The target is a putative NUDIX hydrolase from Nitrososphaeria.

Target sequence: MKDKDHQLQPLNRVTAICNNSHNEILFLRIQEPEKRETLCLPGDLVRYGELIEETLRQSILRQTTLCVEPIDILGIYSNFDSLNGTHIIESVFVCIITNYPEKGLQLGSNQYVWMNREQIDENMTGINVFKIVKDYYSWRNQKSTYWNTKI

Starting nanobody, numbered sequentially along the chain: QVQLQESGGGLVQAGGSLRLSCAASGTTRSINLAGWYRQAPGKEREFVATISRSGLTGYADSVKGRFTISRDNAKNTVYLQMNSLKPEDTAVYYCAVNLNSDRDPPLTFNYWGQGTQVTVSS

Structure prediction before any mutation:
Amino acid sequence: MKDKDHQLQPLNRVTAICNNSHNEILFLRIQEPEKRETLCLPGDLVRYGELIEETLRQSILRQTTLCVEPIDILGIYSNFDSLNGTHIIESVFVCIITNYPEKGLQLGSNQYVWMNREQIDENMTGINVFKIVKDYYSWRNQKSTYWNTKI
Amino acid sequence: QVQLQESGGGLVQAGGSLRLSCAASGTTRSINLAGWYRQAPGKEREFVATISRSGLTGYADSVKGRFTISRDNAKNTVYLQMNSLKPEDTAVYYCAVNLNSDRDPPLTFNYWGQGTQVTVSS
């Protein structure tokens, strides 16, 4: 029989760029025990049998209380975390907020931060999330879907 | 200046249908994103439907399967087909758009219509 350890599979994540009326992007703060706080984009692992945009809508609502609608796909990103051995295929959507933020900003004061273009840097987000953010700002002018299949 | 002209509202019996239209005029810019919101008396304005420039649609759960948003880019016009109407659909319906721009504006609805009344009688 073949070695079952060769059956490691990439995870499928769906991720949102949520832009507000002040041209800011929503990030989640991630606290790790011995590390500086990092910023990540909201999203979740795709649930089996669910359309990826539905996973996105439901997960963002649960995580942030924001109602969002995907309006375009930004791109598909393939990333490998050598520390954890985790391979993630990430579908990133550009979203609008359909019920603007009075509801979303009232949950958990420290979990969320809105950041404008000038505030965002790689040290805060790490290289993979920063790449997505740079692609988003380029997308606003070109409207091209991005493909990043290199790890 | 940019004007949004809404039409097609009115009174209809439960189970009936209406088609709302919203035409953008006074601009050469195309619609990047369009949507419909509604507000019933004493309630907050709520999202109904959206359509992106690529044709991707989204709907509030309360209207899925009954309402269809569409657009005619040549006419810079957005439509909302409302079928199987219920008394709880009674509201003022607002058209909202985001127009393409050379500037880097927020991806949000920045032009709003005056609203058209939809009344569904039981």

All structures and outcomes here are computed predictions, and none has been tested by experiment.

## Step 1: P105G

The binder's Pro105, in CDR3, makes a backbone hydrogen bond to target Arg140. The calculation favors glycine here, and the variant becomes the parent sequence. The bond survives, while the binder's Leu107 trades target Tyr136 for Ile71. Removing proline's rigid ring may let the loop settle more comfortably.

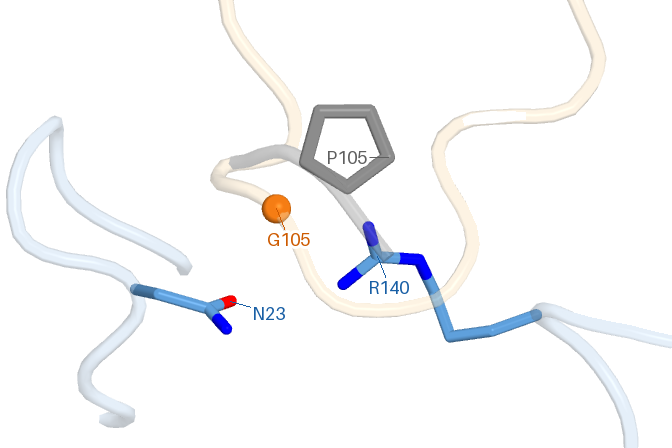
P105G near target Asn23 and Arg140, with the old side chain gray, the new one orange and target residues blue. Throughout, dashed lines are the polar contacts of just the one model drawn; the text follows the consensus of the predictions, so the two can differ.

## Step 2: G58Y+R103F+F109Y

Gly58 in CDR2 grazes target Glu69, while in CDR3, Arg103 lies against target Asn141 and Phe109 against target Ile96. The variant ranks far lower and is dropped. It cannot be placed reliably on the target, and no single mutation can be blamed.

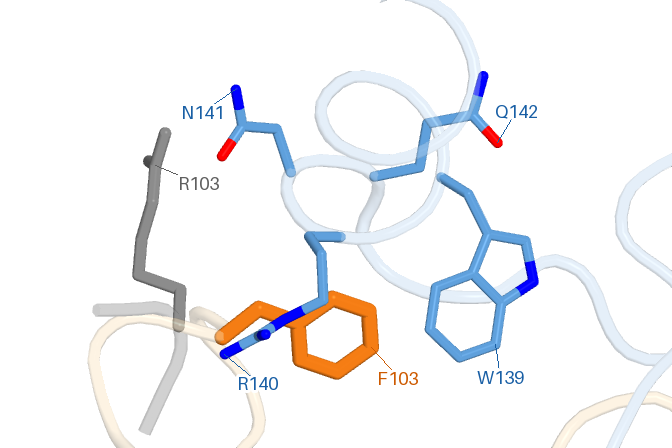
R103F beside target Trp139, Arg140, Asn141 and Gln142.

## Step 3: T108V

Thr108 in CDR3 only brushes target Ser21. The ranking is essentially unchanged, so the parent sequence stays. Valine, similar in shape, rests more fully against Ser21, and the threonine hydroxyl appears dispensable.

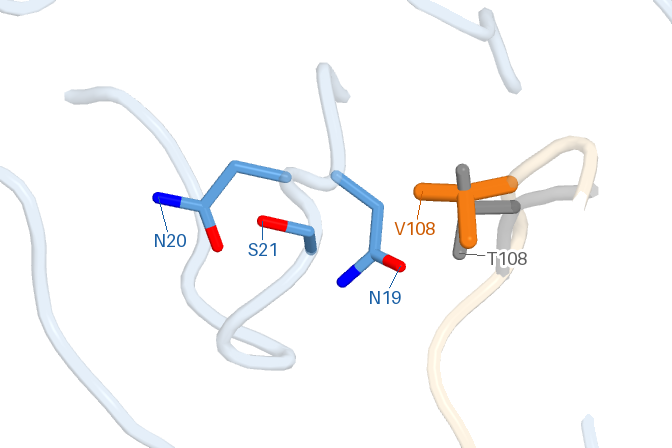
T108V beside target Asn19, Asn20 and Ser21.

## Step 4: S52T

Ser52 in CDR2 sits against target Ile71 and hydrogen-bonds to its backbone. Threonine is strongly disfavored, leaving no dependable model of the complex. It keeps a hydroxyl, so its extra methyl group probably finds no room against the target strand.

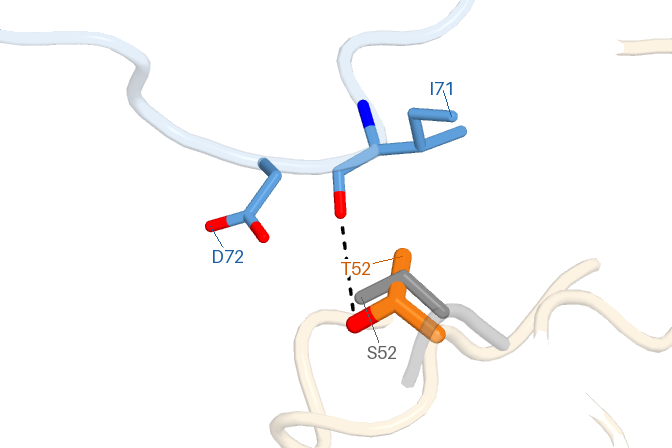
S52T next to target Ile71 and Asp72.

## Step 5: L107M

Leu107 in CDR3 nestles among target Asn19, Ile71 and Trp139, with a backbone hydrogen bond to Asn19. Methionine ranks lower and is not kept. It preserves the bond but exchanges Ile71 for target Arg140. A flexible, unbranched chain may fill this largely hydrophobic patch less snugly.

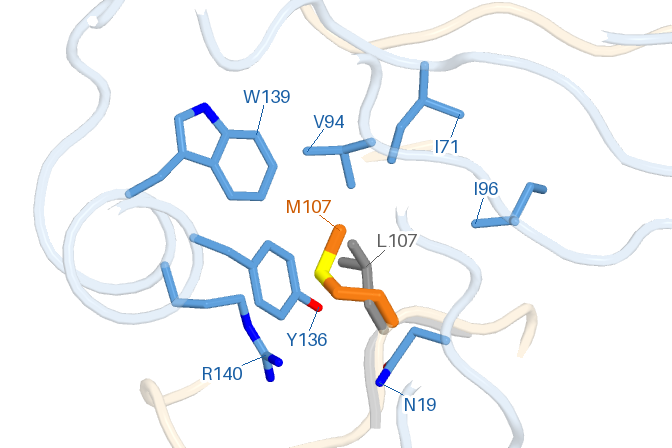
L107M among target Asn19, Ile71, Trp139 and Arg140.

## Step 6: L107T

Threonine now replaces the leucine that contacts target Asn19, Ile71 and Trp139. The calculation disfavors it heavily. Thr107 bonds to the Asn19 backbone and touches target Ile96, but binder residues 104 to 106 lose contacts with target Asn23, Arg140 and Ser21. The short, polar side chain seems to draw the loop out of position.

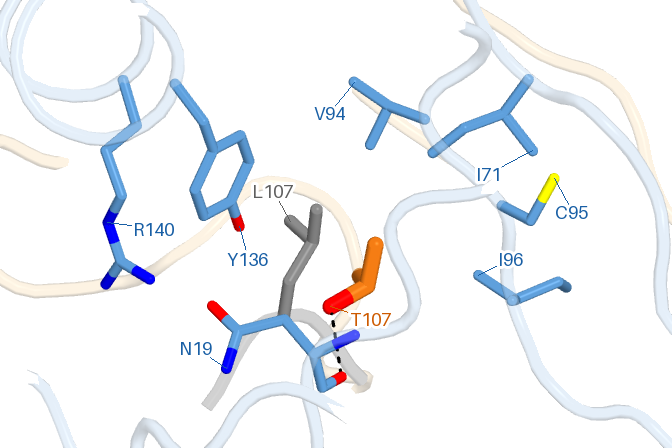
L107T among target Asn19, Ile71, Ile96 and Arg140.

## Step 7: L107I

Leu107, still against target Asn19, Ile71 and Trp139, becomes its isomer. The two rank about equally, and leucine stays. Isoleucine keeps the backbone bond but leans on target Arg140 instead, while the binder's Thr108 gains target Asn20. A branched hydrophobe of this size apparently matters more than its exact partners.

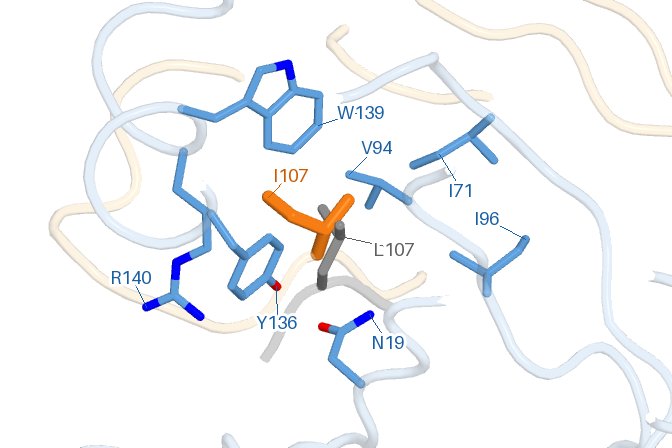
L107I among target Asn19, Ile71, Trp139 and Arg140.

## Step 8: N32Q+S52D+P106I

Asn32 in CDR1 skims target Lys143, Ser52 bonds to the backbone of target Ile71, and Pro106 in CDR3 rests on target Ser21 and Asn23. Together the mutations rank far lower, with no trustworthy placement. Given step 4, S52D is a suspect, but it is not isolated here.

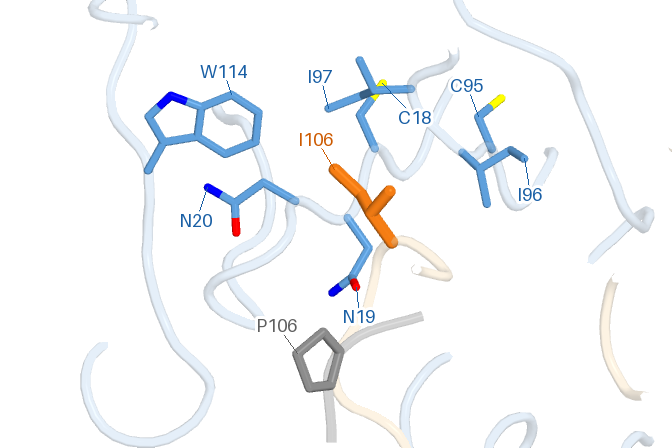
P106I overlaid on the parent's pose, near target Asn19, Asn20, Ile96 and Trp114.

## Step 9: L107A

This mutation trims to a methyl group the side chain that meets target Asn19, Ile71 and Trp139. Alanine is disfavored. It makes only glancing contacts, the pose shifts, and the binder's Ser52 and Leu56 no longer press on Ile71. Leucine's bulk probably helps seat the whole nanobody, although alanine costs less than threonine, so size is not everything.

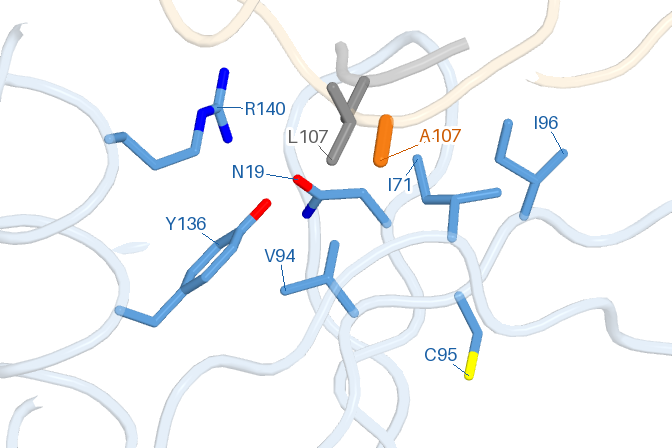
L107A among target Asn19, Ile71, Val94, Ile96 and Tyr136.

## Step 10: G58K

Gly58 has only faint contact with target Glu69. Lysine ranks much lower. It lies against the like-charged target Arg57 rather than pairing with the glutamate, and the binder's framework residue Phe47 loses target Glu69 and Thr98. Crowding or charge repulsion may be prying this edge away.

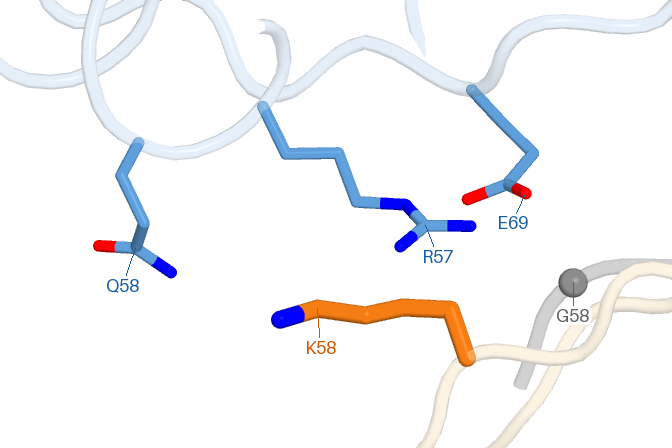
G58K near target Arg57, Gln58 and Glu69.

## Step 11: N32D+G58L+Y59L

All three binder residues are peripheral, with Asn32 just reaching target Lys143, and Gly58 and Tyr59 of CDR2 just reaching target Glu69. The calculation strongly disfavors the combination and settles on no convincing arrangement. Bulk at position 58 would fit the results of steps 2 and 10, though the other mutations may contribute.

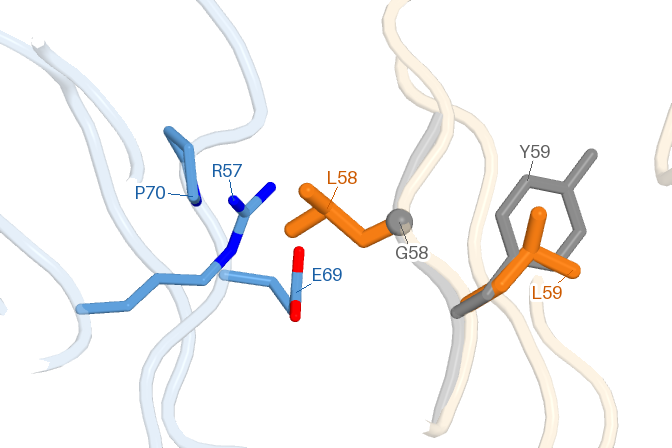
G58L+Y59L overlaid on the parent's pose, near target Arg57, Glu69 and Pro70.

## Step 12: Y59W

Tyr59 makes marginal contact with target Glu69. Tryptophan ranks lower, and tyrosine is retained. The larger ring touches Glu69 just as lightly, so the contacts do not explain the drop.

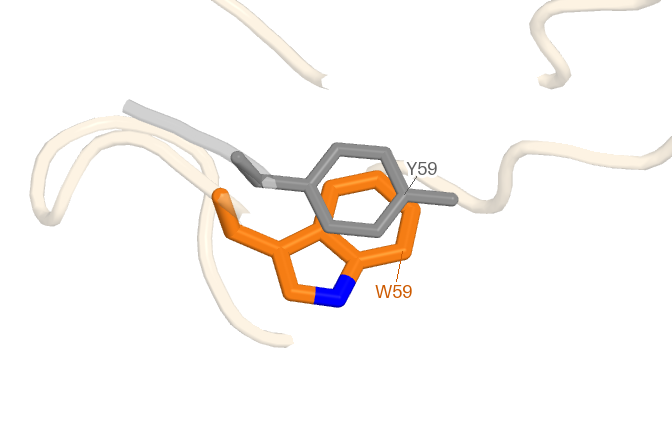
Y59W, with no target residue close enough to be drawn.

## Step 13: S52E

Glutamate replaces the serine that hydrogen-bonds to the backbone of target Ile71. The variant ranks far below the parent sequence, and its position on the target is uncertain. Like threonine and aspartate, glutamate may simply be too large, and its charge could also repel nearby target Asp72.

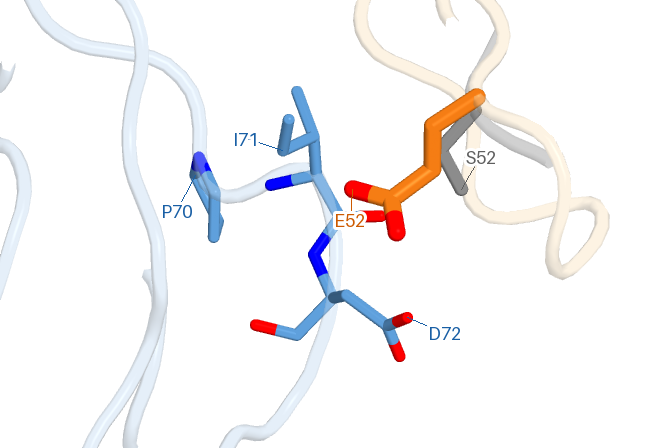
S52E overlaid on the parent's pose, beside target Pro70, Ile71 and Asp72.

## Step 14: G105K+T108G+F109A

In CDR3, Gly105 bonds through its backbone to target Arg140, Thr108 brushes target Ser21, and Phe109 covers target Ile96. This set is sharply disfavored and yields no reliable complex. Losing the aromatic ring or bringing lysine near Arg140 could each hurt, but their effects cannot be separated.

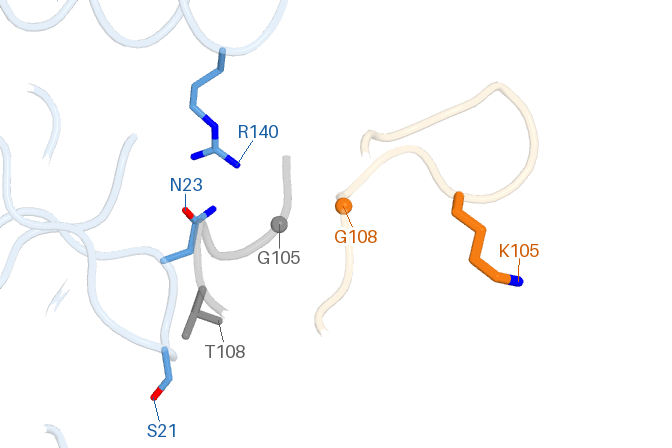
G105K+T108G overlaid on the parent's pose, near target Ser21, Asn23 and Arg140.

## Step 15: L33G

Leu33 in CDR1 spans target Ile71 and Ile96. With glycine the design ranks far lower and cannot be positioned with confidence. Deleting the side chain likely leaves a gap over the two isoleucines, and may also loosen the loop.

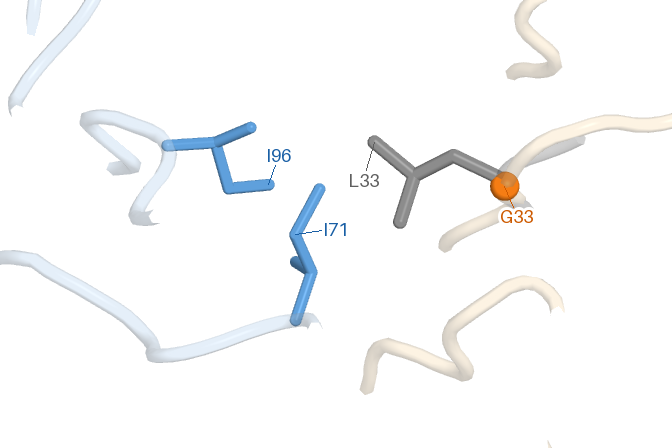
L33G facing target Ile71 and Ile96.

## Step 16: G105D

Gly105 contributes a backbone hydrogen bond to target Arg140. Aspartate ranks higher, giving a new parent sequence. The bond persists, and the binder's Arg103 gains a backbone bond to target Asn23 while coming up against the like-charged target Arg117. A negative charge plausibly suits this arginine-rich area, although Asp105 forms no salt bridge in the model.

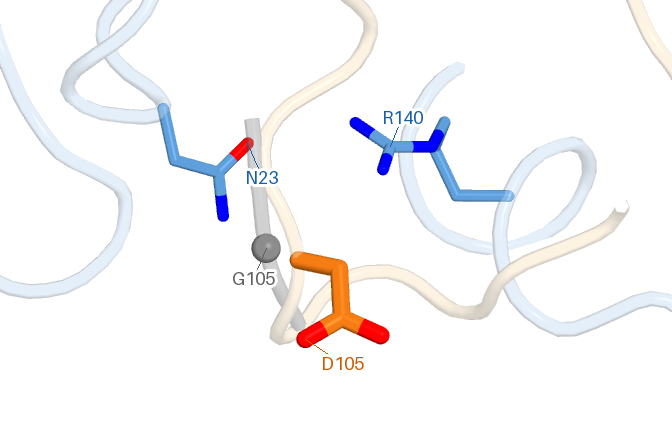
G105D near target Asn23 and Arg140.

## Step 17: D102W+D105S+F109T

Asp102 and Asp105 of CDR3 both make backbone bonds to target Arg140, and Phe109 lies on target Ile96. The calculation ranks the variant far lower, offering no credible binding geometry, and it is discarded. Two negative charges and a hydrophobic contact disappear at once, so the cause remains open.

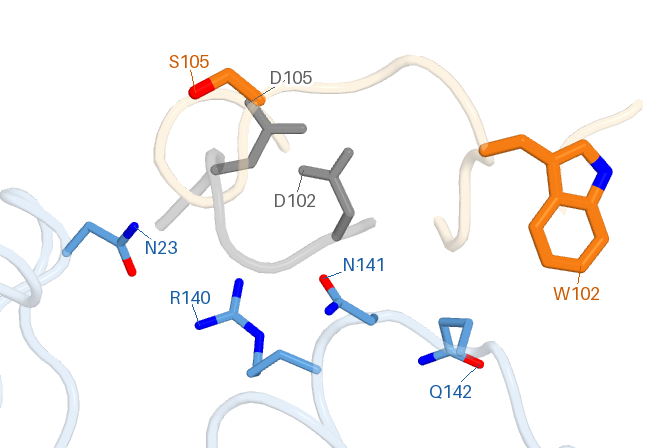
D102W+D105S overlaid on the parent's pose, near target Asn23, Arg140, Asn141 and Gln142.

## Step 18: N32Y+R103D+T108V

Asn32 now has no consistent target contact, and Thr108 rests on target Ser21. Arg103 hydrogen-bonds to target Asn23 and Asn141 and lies against target Arg117, Tyr137 and Arg140. The combination is favored by the calculation and is kept.

Tyr32 reaches target Ile71, Trp139 and Lys143 and hydrogen-bonds to target Asp72. Asp103 removes the like-charge pairing with Arg117 and makes a backbone bond to Arg140, while the binder's Asp102 loses its own. Val108 stays on Ser21. Since T108V alone made little difference earlier, the gain probably comes from the added ring, the charge reversal or both.

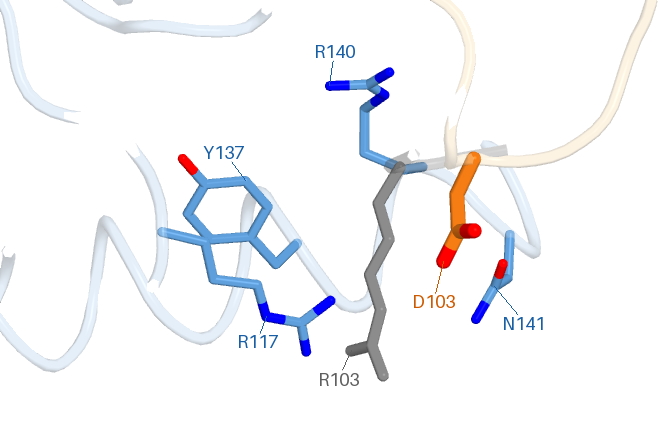
R103D among target Arg117, Tyr137, Arg140 and Asn141.

## What the target asks of a binder

The best design comes from step 18 and differs from the start by N32Y+R103D+P105D+T108V. It ranks far higher than the starting nanobody, and its interface is predicted with confidence.

Final sequence: QVQLQESGGGLVQAGGSLRLSCAASGTTRSIYLAGWYRQAPGKEREFVATISRSGLTGYADSVKGRFTISRDNAKNTVYLQMNSLKPEDTAVYYCAVNLNSDDDDPLVFNYWGQGTQVTVSS

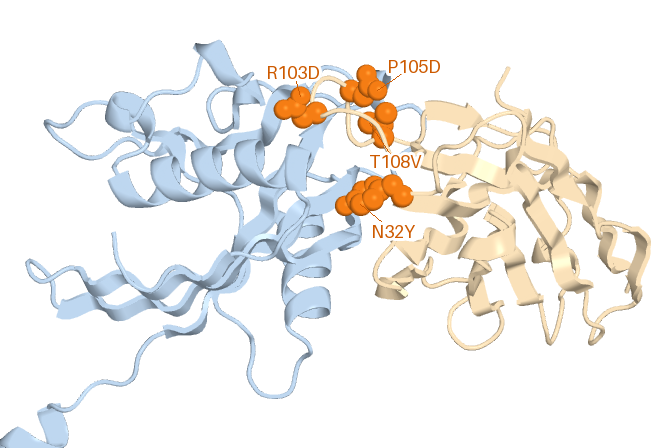
The whole final complex, with the target pale blue, the binder pale orange and side chains that differ from the start as orange spheres.

The predictions favor hydrophobic cover for target Ile71, Ile96 and Trp139. On the binder, that means Leu33 and leucine or isoleucine at 107, probably helped by Tyr32 and Phe109, though neither of these was varied alone. CDR2 does best with the small Ser52 bonding to the target's Ile71 backbone, and with glycine at 58.

CDR3 holds target Asn19, Asn23 and Arg140 through backbone hydrogen bonds. The calculation prefers aspartate at binder position 105 and accepts it at 103, consistent with the target's nearby arginines, while 108 takes threonine or valine. The binder's Arg53 forms a salt bridge with target Asp72, and its framework residues Tyr37 and Phe47 meet target Thr98, but these were never mutated.

The predictions argue against enlarging position 52, adding a large side chain at 58, placing tryptophan at 59, removing the Leu33 side chain, or putting a small, polar or unbranched residue at 107.